Mutations in a minibinder against a bacterial PTS IIB subunit

The target was the IIB subunit of a bacterial PTS system of the mannose/fructose/sorbose family.

Target sequence: MEIVLARIDDRLIHGQVATLWAKETKCNRIIVCNDEVANDQLRKTLLIQVAPPGVKANVLTIEKAIEVYKNPKYNSFKALLLFTNPTDVLKMVEGGVDIKSVNIGGMSFKDGKKMITNAVSVDEKDIEAFKKLHEMGIELEIRKVSSDPKIDLMSKI

Starting binder sequence: SEDEADQAEMDGRDNANRRLSKRQVFGILRGIARLKDREQALEFLEMLLIYLKRGYADDRRFARQLQREFGGYPLMRDFFRRLQ

Folding the sequences together gives this model.
């Protein structure tokens, strides 16, 4: 599998944002990596069906996503990986998935989170995971769409 | 085996290239109607609307069948307006 983008967007596949990123990266797969979503059959079914034209979607647990990454059967995948949070990205990296850069597209505000931009809110668990990813040399950049200027996430936490 | 299950999931007939049947669409709407989390239900309705506009855009009879069963749900008012 070739990873063409690793993106955090807690709304996953939504609106024109997924279509624009799929076009920009030329991915042939969008892989949603999330244990809770992979076990929610209604959400999984809908996410698979709303994938952009010409792109297949899969919804996998973190463990399964690591297995798929390592399996040579799937070497033809040009994969856009989607996550809802940085803890799950860290689990992938600790599992041996070679992620060099993470795009942070959206993390919705909820009670217990602190807004660091208009699109990104974090709690202490999120900050801990981001710091660990940064210590591993992984770029952390905030953009909603590919035409936006990058904002260094570490400058905001 | 796990390899066979993996291939079925990754390449299988239930992947994104397979069209949902009309019966499956009714089932999804019934599932959405039972959701307690309004924000989640609206998100699922938005995803289903995108799908229906791709796959069933000109099926006026199907849209009327859906509206007959689900048109009484206030949650779905904007969904049916936009489906027309």
């Amino acid at each position: 599998m070739e990873i063409v983008l690793a993106r955090i967007d807690d709304r996953l596949i939504h609106g024109q944002v997924a279509t624009l990123w799929a076009k920009e990266t030329k991915c042939n797969r969008i892989i949603v990596c999330n244990d809770e979503v992979a076990n929610d059959q209604l959400r999984k079914t809908l996410l698979i069906q709303v994938a952009p034209p010409g792109v297949k979607a899969n919804v996998l647990t973190i463990e399964k996503a690591i297995e798929v990454y390592k399996n040579p059967k799937y070497n033809s995948f040009k994969a856009l990986l989607l996550f809802t949070n940085p803890t799950d990205v860290l689990k992938m990296v600790e599992g041996g998935v070679d992620i060099k850069s993470v795009n942070i597209g959206g993390m919705s505000f909820k009670d217990g989170k602190k807004m660091i931009t208009n699109a990104v809110s974090v709690d202490e668990k999120d900050i801990e995971a981001f710091k660990k990813l940064h210590e591993m040399g992984i770029e952390l950049e905030i953009r909603k769409v590919s035409s936006d200027p990058k904002i260094d996430l570490m400058s905001k936490i | 085996s796990e390899d066979e299950a993996d291939q079925a999931e990754m390449d299988g007939r239930d992947n994104a290239n397979r069209r949902l049947s009309k019966r499956q669409v009714f089932g999804i709407l019934r599932g959405i109607a039972r959701l307690k989390d309004r924000e989640q239900a609206l998100e699922f309705l938005e995803m289903l609307l995108i799908y229906l506009k791709r796959g069933y855009a000109d099926d006026r009879r199907f849209a009327r069948q859906l509206q007959r069963e689900f048109g009484g749900y206030p949650l779905m008012r904007d969904f049916f307006r936009r489906l027309q």

All structures and binding effects described here were computed, and none was measured.

Mutant 1. When A16P was introduced, predicted binding stayed about the same. The binder's loop alanine had rested against target I48, whereas proline made a backbone hydrogen bond with target Q49. Binder R18 lost its own backbone bond to Q49, so the changes may have offset one another. The starting design remained the parent sequence, meaning the best design so far and the basis for the next mutant.

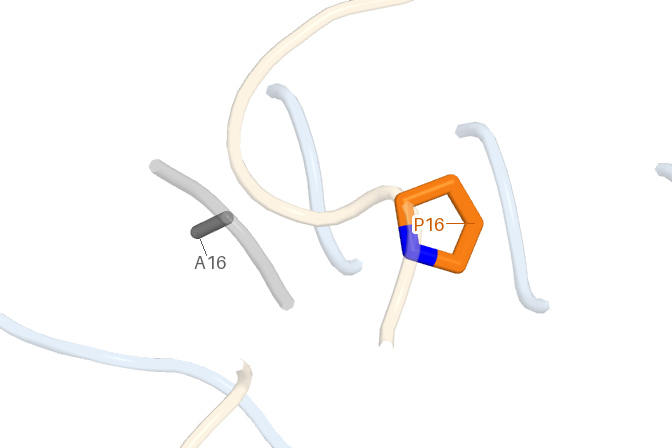
A16P, with the old binder laid onto the new pose, the old side chain gray and the new one orange; target residues, blue in other close-ups, are too distant to appear. In every panel, a dashed line is a polar contact in that particular model; some don't hold up in repeat predictions, and the text doesn't count them.

Mutant 2. With M10W and L20Y, the binder was predicted to grip the target worse. Binder M10, in helix 1, had nestled among target N58, L60, V68, Y74 and F77, while binder L20 lay against target Q49. Tryptophan may have been too bulky for the largely hydrophobic pocket, but the mutant could not be placed reliably, leaving the cause uncertain.

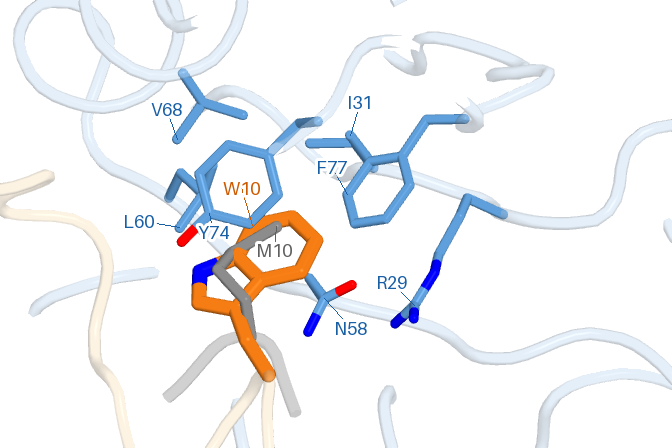
M10W with target R29, N58, L60, V68, Y74 and F77.

Mutant 3. With E9I, N17E and L20F, the design ranked below the parent sequence in predicted binding. Isoleucine could not preserve the salt bridge from binder E9 to target K44. However, no dependable model of the complex emerged, and the two loop mutations could equally have been responsible.

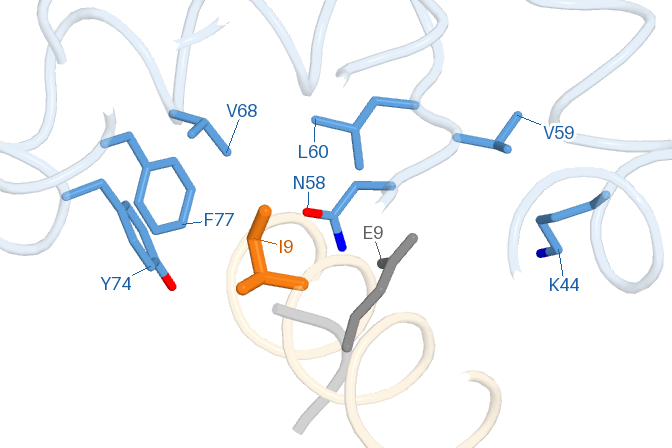
E9I with target K44, N58, V59, L60 and their neighbours.

Mutant 4. For N17D with R54F, the prediction was weaker binding. Binder position 17 only grazed target K56 in either form. In helix 3, binder R54 had hydrogen-bonded to the backbone of target A51, which a phenylalanine side chain cannot do, and F54 found no lasting partner. Binder L48 also left target L46. Either loss could have contributed.

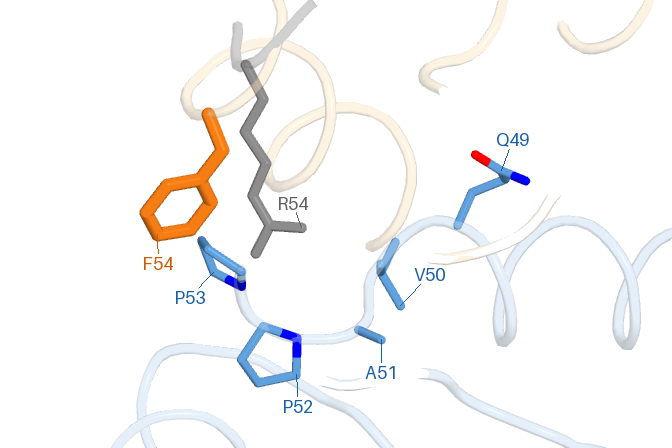
R54F with target Q49, V50, A51, P52 and P53.

Mutant 5. On introducing N17S and F44N, computed binding went up sharply, and this became the parent sequence. Binder S17 made no stable contact. In helix 3, F44 had covered target L42, R43 and L46, while N44 touched only L46. Binder Q40 now lay against target R43 and hydrogen-bonded to it, and binder L35 reached target L42, although binder D6 lost its salt bridge to target K64. Removing the ring plausibly gave a polar neighbour access to the arginine.

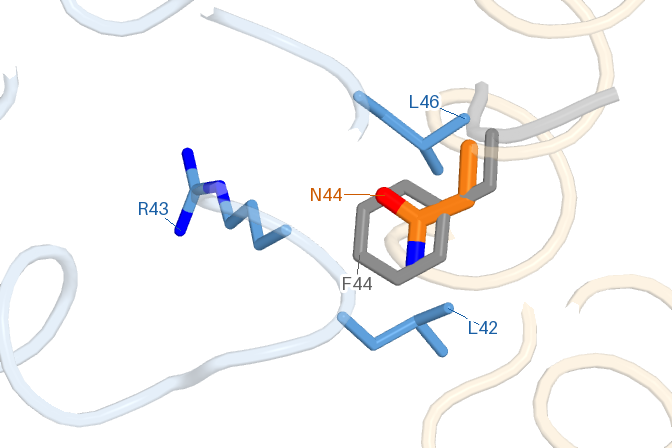
F44N with target L42, R43 and L46.

Mutant 6. M10V was assessed, and the binder was predicted to outperform the parent sequence. Valine gave up packing against target N58 and L60 but kept V68, Y74, F77 and the backbone hydrogen bond with R29. New backbone bonds joined binder V10 and E9 to target N58, and binder A16 to target Q49. The shorter side chain may have let helix 1 settle more snugly. M10V was carried forward.

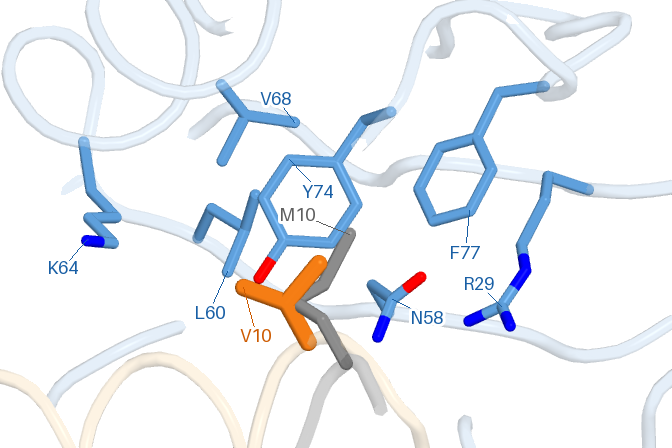
M10V with target R29, N58, L60, V68, Y74 and F77.

Mutant 7. When E9A and V10L were introduced, modelled binding changed little, and neither was kept. Alanine removed the salt bridge to target K44, and leucine packed only against target Y74 and F77. The binder shifted, losing the salt bridge from its D11 to target K73 but gaining one from its D3 to target R29. Such exchanges apparently balanced out.

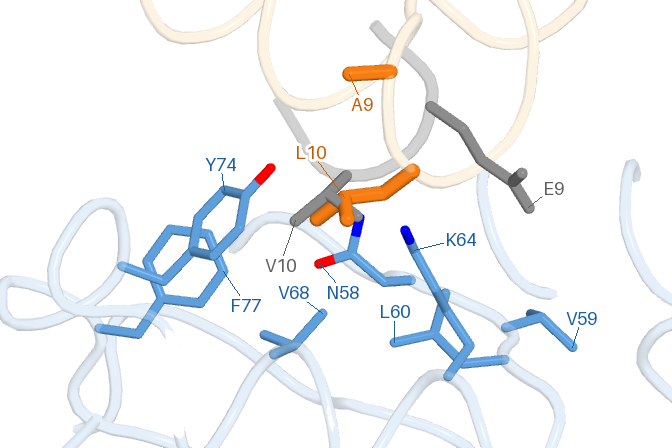
V10L and E9A with target N58, L60, V68, Y74 and F77.

Mutant 8. With Q7D and V10M, the expected grip was about the same, and the parent sequence stood. Binder position 7 swapped a hydrogen bond to target K73 for a salt bridge, but binder D11 lost its bridge to that lysine. Methionine again reached target N58 and L60. Since valine had earlier beaten methionine, Q7D may have offset a cost, though it was never tested alone.

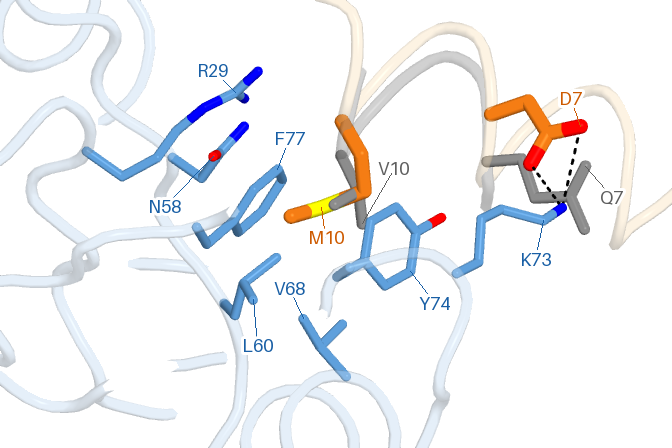
V10M and Q7D with target N58, L60, V68, K73, Y74 and F77.

Mutant 9. With N44F, the binder ranked far below the parent sequence in predicted binding. The ring again covered target L42, R43 and L46, and binder Q40 lost both its packing and its hydrogen bond with R43. This reversal isolated position 44, pointing to F44N as the main source of the gain in mutant 5. Phenylalanine touched more of the target, but seemingly displaced a more valuable interaction.

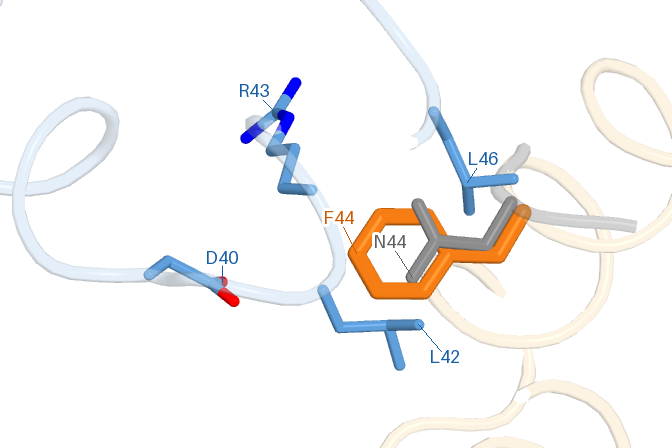
N44F with target D40, L42, R43 and L46.

Mutant 10. For E9A, V10L and Y51A together, the prediction was improved binding, and all were carried forward. Binder L10 filled the pocket of target N58, L60, V68, Y74 and F77. Binder A9 made a backbone hydrogen bond with target R29, and binder D6 took over the salt bridge to target K44. Binder Y51 had leaned on target Q49, which alanine scarcely reached. Only Y51A distinguished this from mutant 7, suggesting that trimming helix 3 let the altered helix 1 seat better.

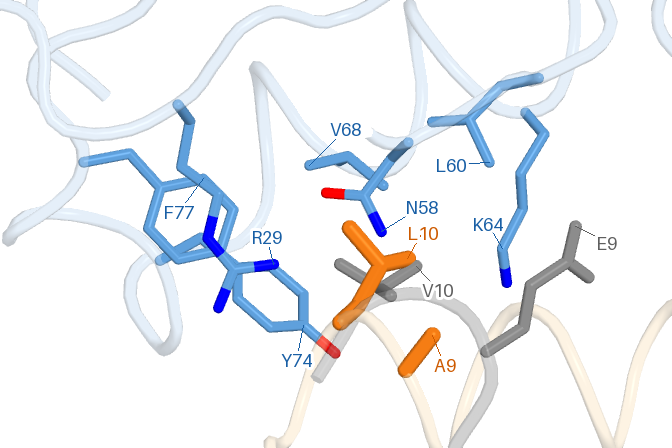
V10L and E9A with target R29, N58, L60, V68, Y74 and F77.

Mutant 11. On introducing Q40Y and M47I, computed binding went down steeply. Binder I47 retained methionine's contacts with target L46, L47 and V50. Binder Y40 hydrogen-bonded to target D40 but abandoned glutamine's hold on target R43. This echoed mutant 9 and made Q40Y the likelier cause, although a poorer fit of the branched isoleucine could not be excluded.

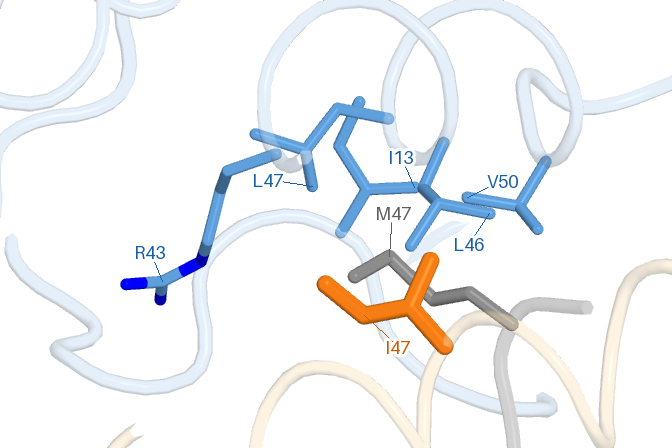
M47I with target I13, R43, L46, L47 and V50.

Mutant 12. L10M and L48V were assessed, and the binder was predicted to underperform the parent sequence. Both positions kept their partners, the target's pocket and its L46 respectively, so direct contacts did not explain the result. Helix 1 may have sat less well, since binder D6 left target L60, and binder Q7 and D11 lost hydrogen bonds to target K64 and Y74.

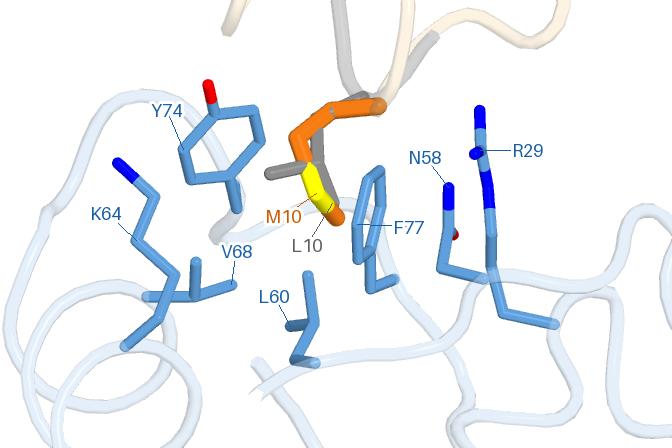
L10M with target R29, N58, L60, V68, Y74 and F77.

Mutant 13. When E2D, L20T and R54M were introduced, modelled binding weakened greatly. Binder position 2 stayed peripheral, and T20 replaced packing against target Q49 with a hydrogen bond. Binder R54 had lain against target V50 and bonded to the backbone of target Q49 and A51, whereas methionine, with no side-chain donor, merely brushed Q49. Losing that anchor probably mattered, though the other mutations may have deepened the fall.

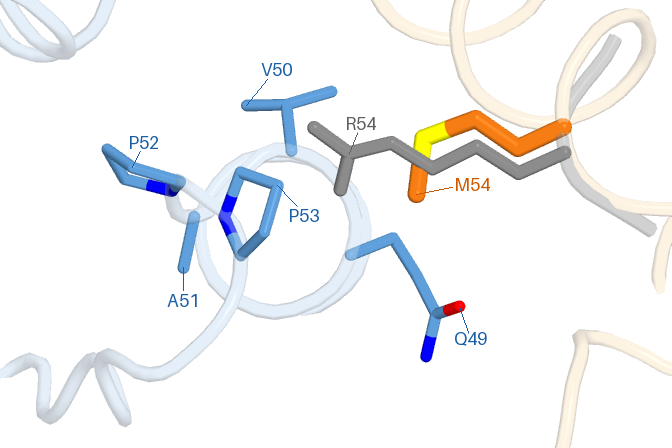
R54M with target Q49, V50, A51, P52 and P53.

Mutant 14. With R19Y and R54H, the binder was expected to hold the target less well. Binder position 19 hardly met target Q49 before or after, while H54 retained none of arginine's contacts. Histidine can donate a hydrogen bond but was probably too short to reach the target backbone.

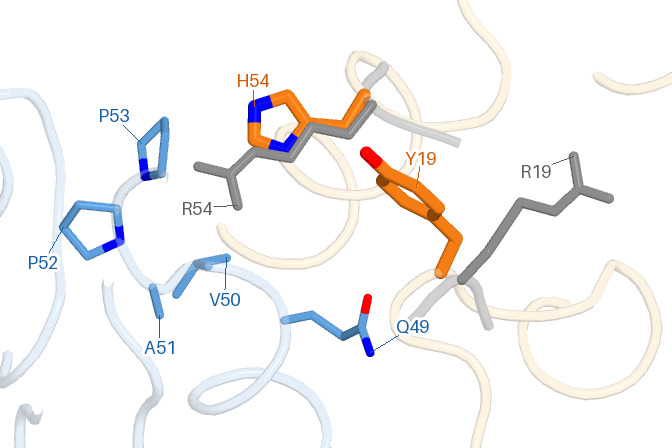
R54H and R19Y with target Q49, V50, A51, P52 and P53.

Mutant 15. With D11E and A51M, the design ranked below the parent sequence in computed binding. Binder E11 kept the salt bridge to target K73 but lost aspartate's hydrogen bond to target Y74. Binder M51 added bulk while still only skimming target Q49, and the binder's packing around target L42 rearranged. Either mutation could have carried the cost.

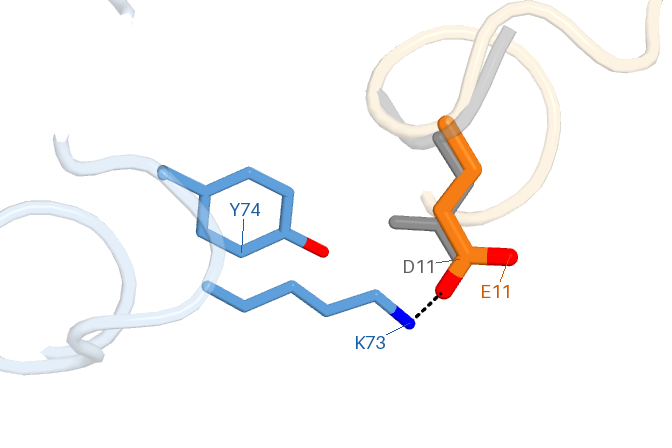
D11E with target K73 and Y74.

Mutant 16. For D3H, G31S and M47E, the prediction was weaker binding. Histidine removed the salt bridge from binder D3 to target K64, and binder position 31 remained at the fringe of target L42. Binder E47 lost target L47 and placed a charge against the nonpolar target L46 and V50, plausibly paying to shed water without gaining a charged partner.

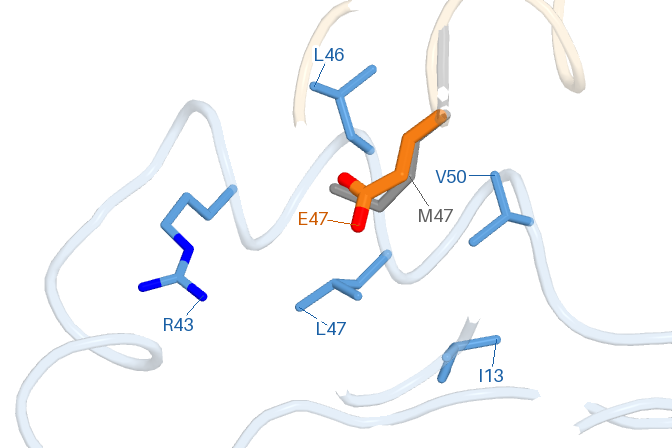
M47E with target I13, R43, L46, L47 and V50.

Mutant 17. On introducing D3Y, predicted binding stayed put, as did the parent sequence. Tyrosine lay along target K64 in place of the salt bridge, and binder A9 lost its backbone bond with target R29. Lysine offers a hydrocarbon stem as well as a charged tip, which may explain why either partner served.

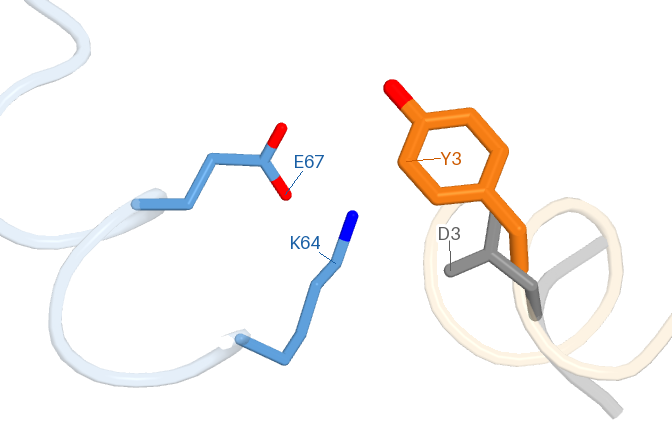
D3Y with target K64 and E67.

Mutant 18. D6E and L10I were assessed, and the binder was predicted to perform like the parent sequence, so neither was kept. Binder E6 rested against target K64, giving up the K44 salt bridge and the L60 contact. Binder I10 stayed in the pocket, exchanging target N58 for K64. The pocket seemed tolerant of a similarly sized aliphatic residue, although opposing effects could have cancelled.

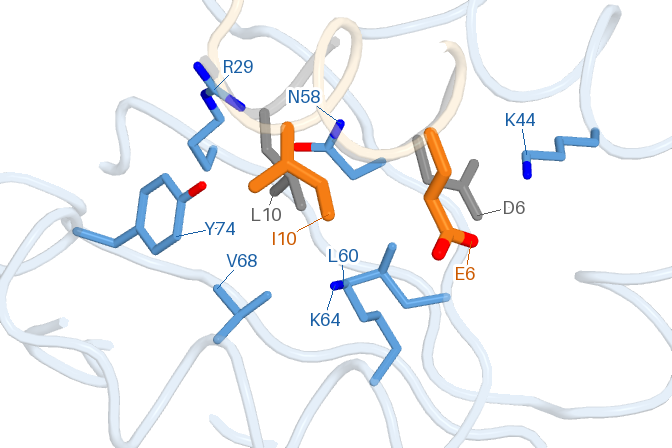
L10I and D6E with target R29, K44, N58, L60, K64, V68 and Y74.

The best design overall was mutant 10, which carried E9A, M10L, N17S, F44N and Y51A relative to the start and was predicted to bind far better, with a confidently modelled interface.

Final binder sequence: SEDEADQAALDGRDNASRRLSKRQVFGILRGIARLKDREQALENLEMLLIALKRGYADDRRFARQLQREFGGYPLMRDFFRRLQ

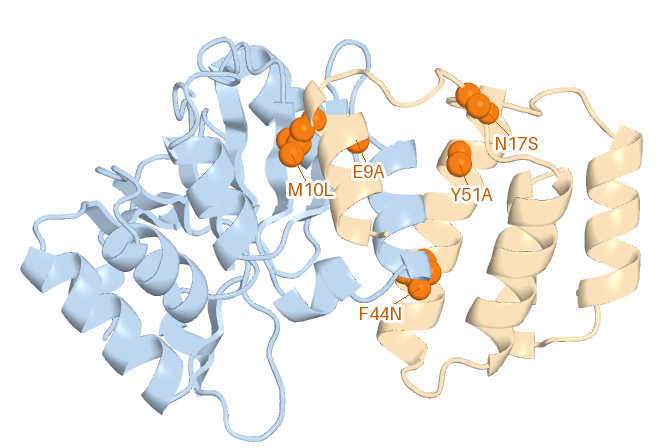
The final complex, with the target pale blue, the binder pale orange and side chains that differ from the start as orange spheres.

On binder helix 1, the predictions favored a modest aliphatic residue at position 10, such as leucine or valine, for the pocket around target V68, Y74 and F77. Nearby acidic residues complemented the target's lysines, with binder D11 bridging to target K73 and also bonding to Y74. Binder positions 3, 6, 7 and 9 tolerated some change.

On helix 3, they favored glutamine at 40 to engage target R43, with a small polar asparagine at 44 leaving it room. The preferred binder also had hydrophobic M47 and L48 against the target helix around L46, a small alanine at 51, and arginine at 54 to reach the backbone of target Q49 and A51. The clearest thing to avoid was phenylalanine at binder position 44. Mutants with several mutations also argued, less directly, against tryptophan at 10, tyrosine at 40, an acidic residue at 47 and replacing R54.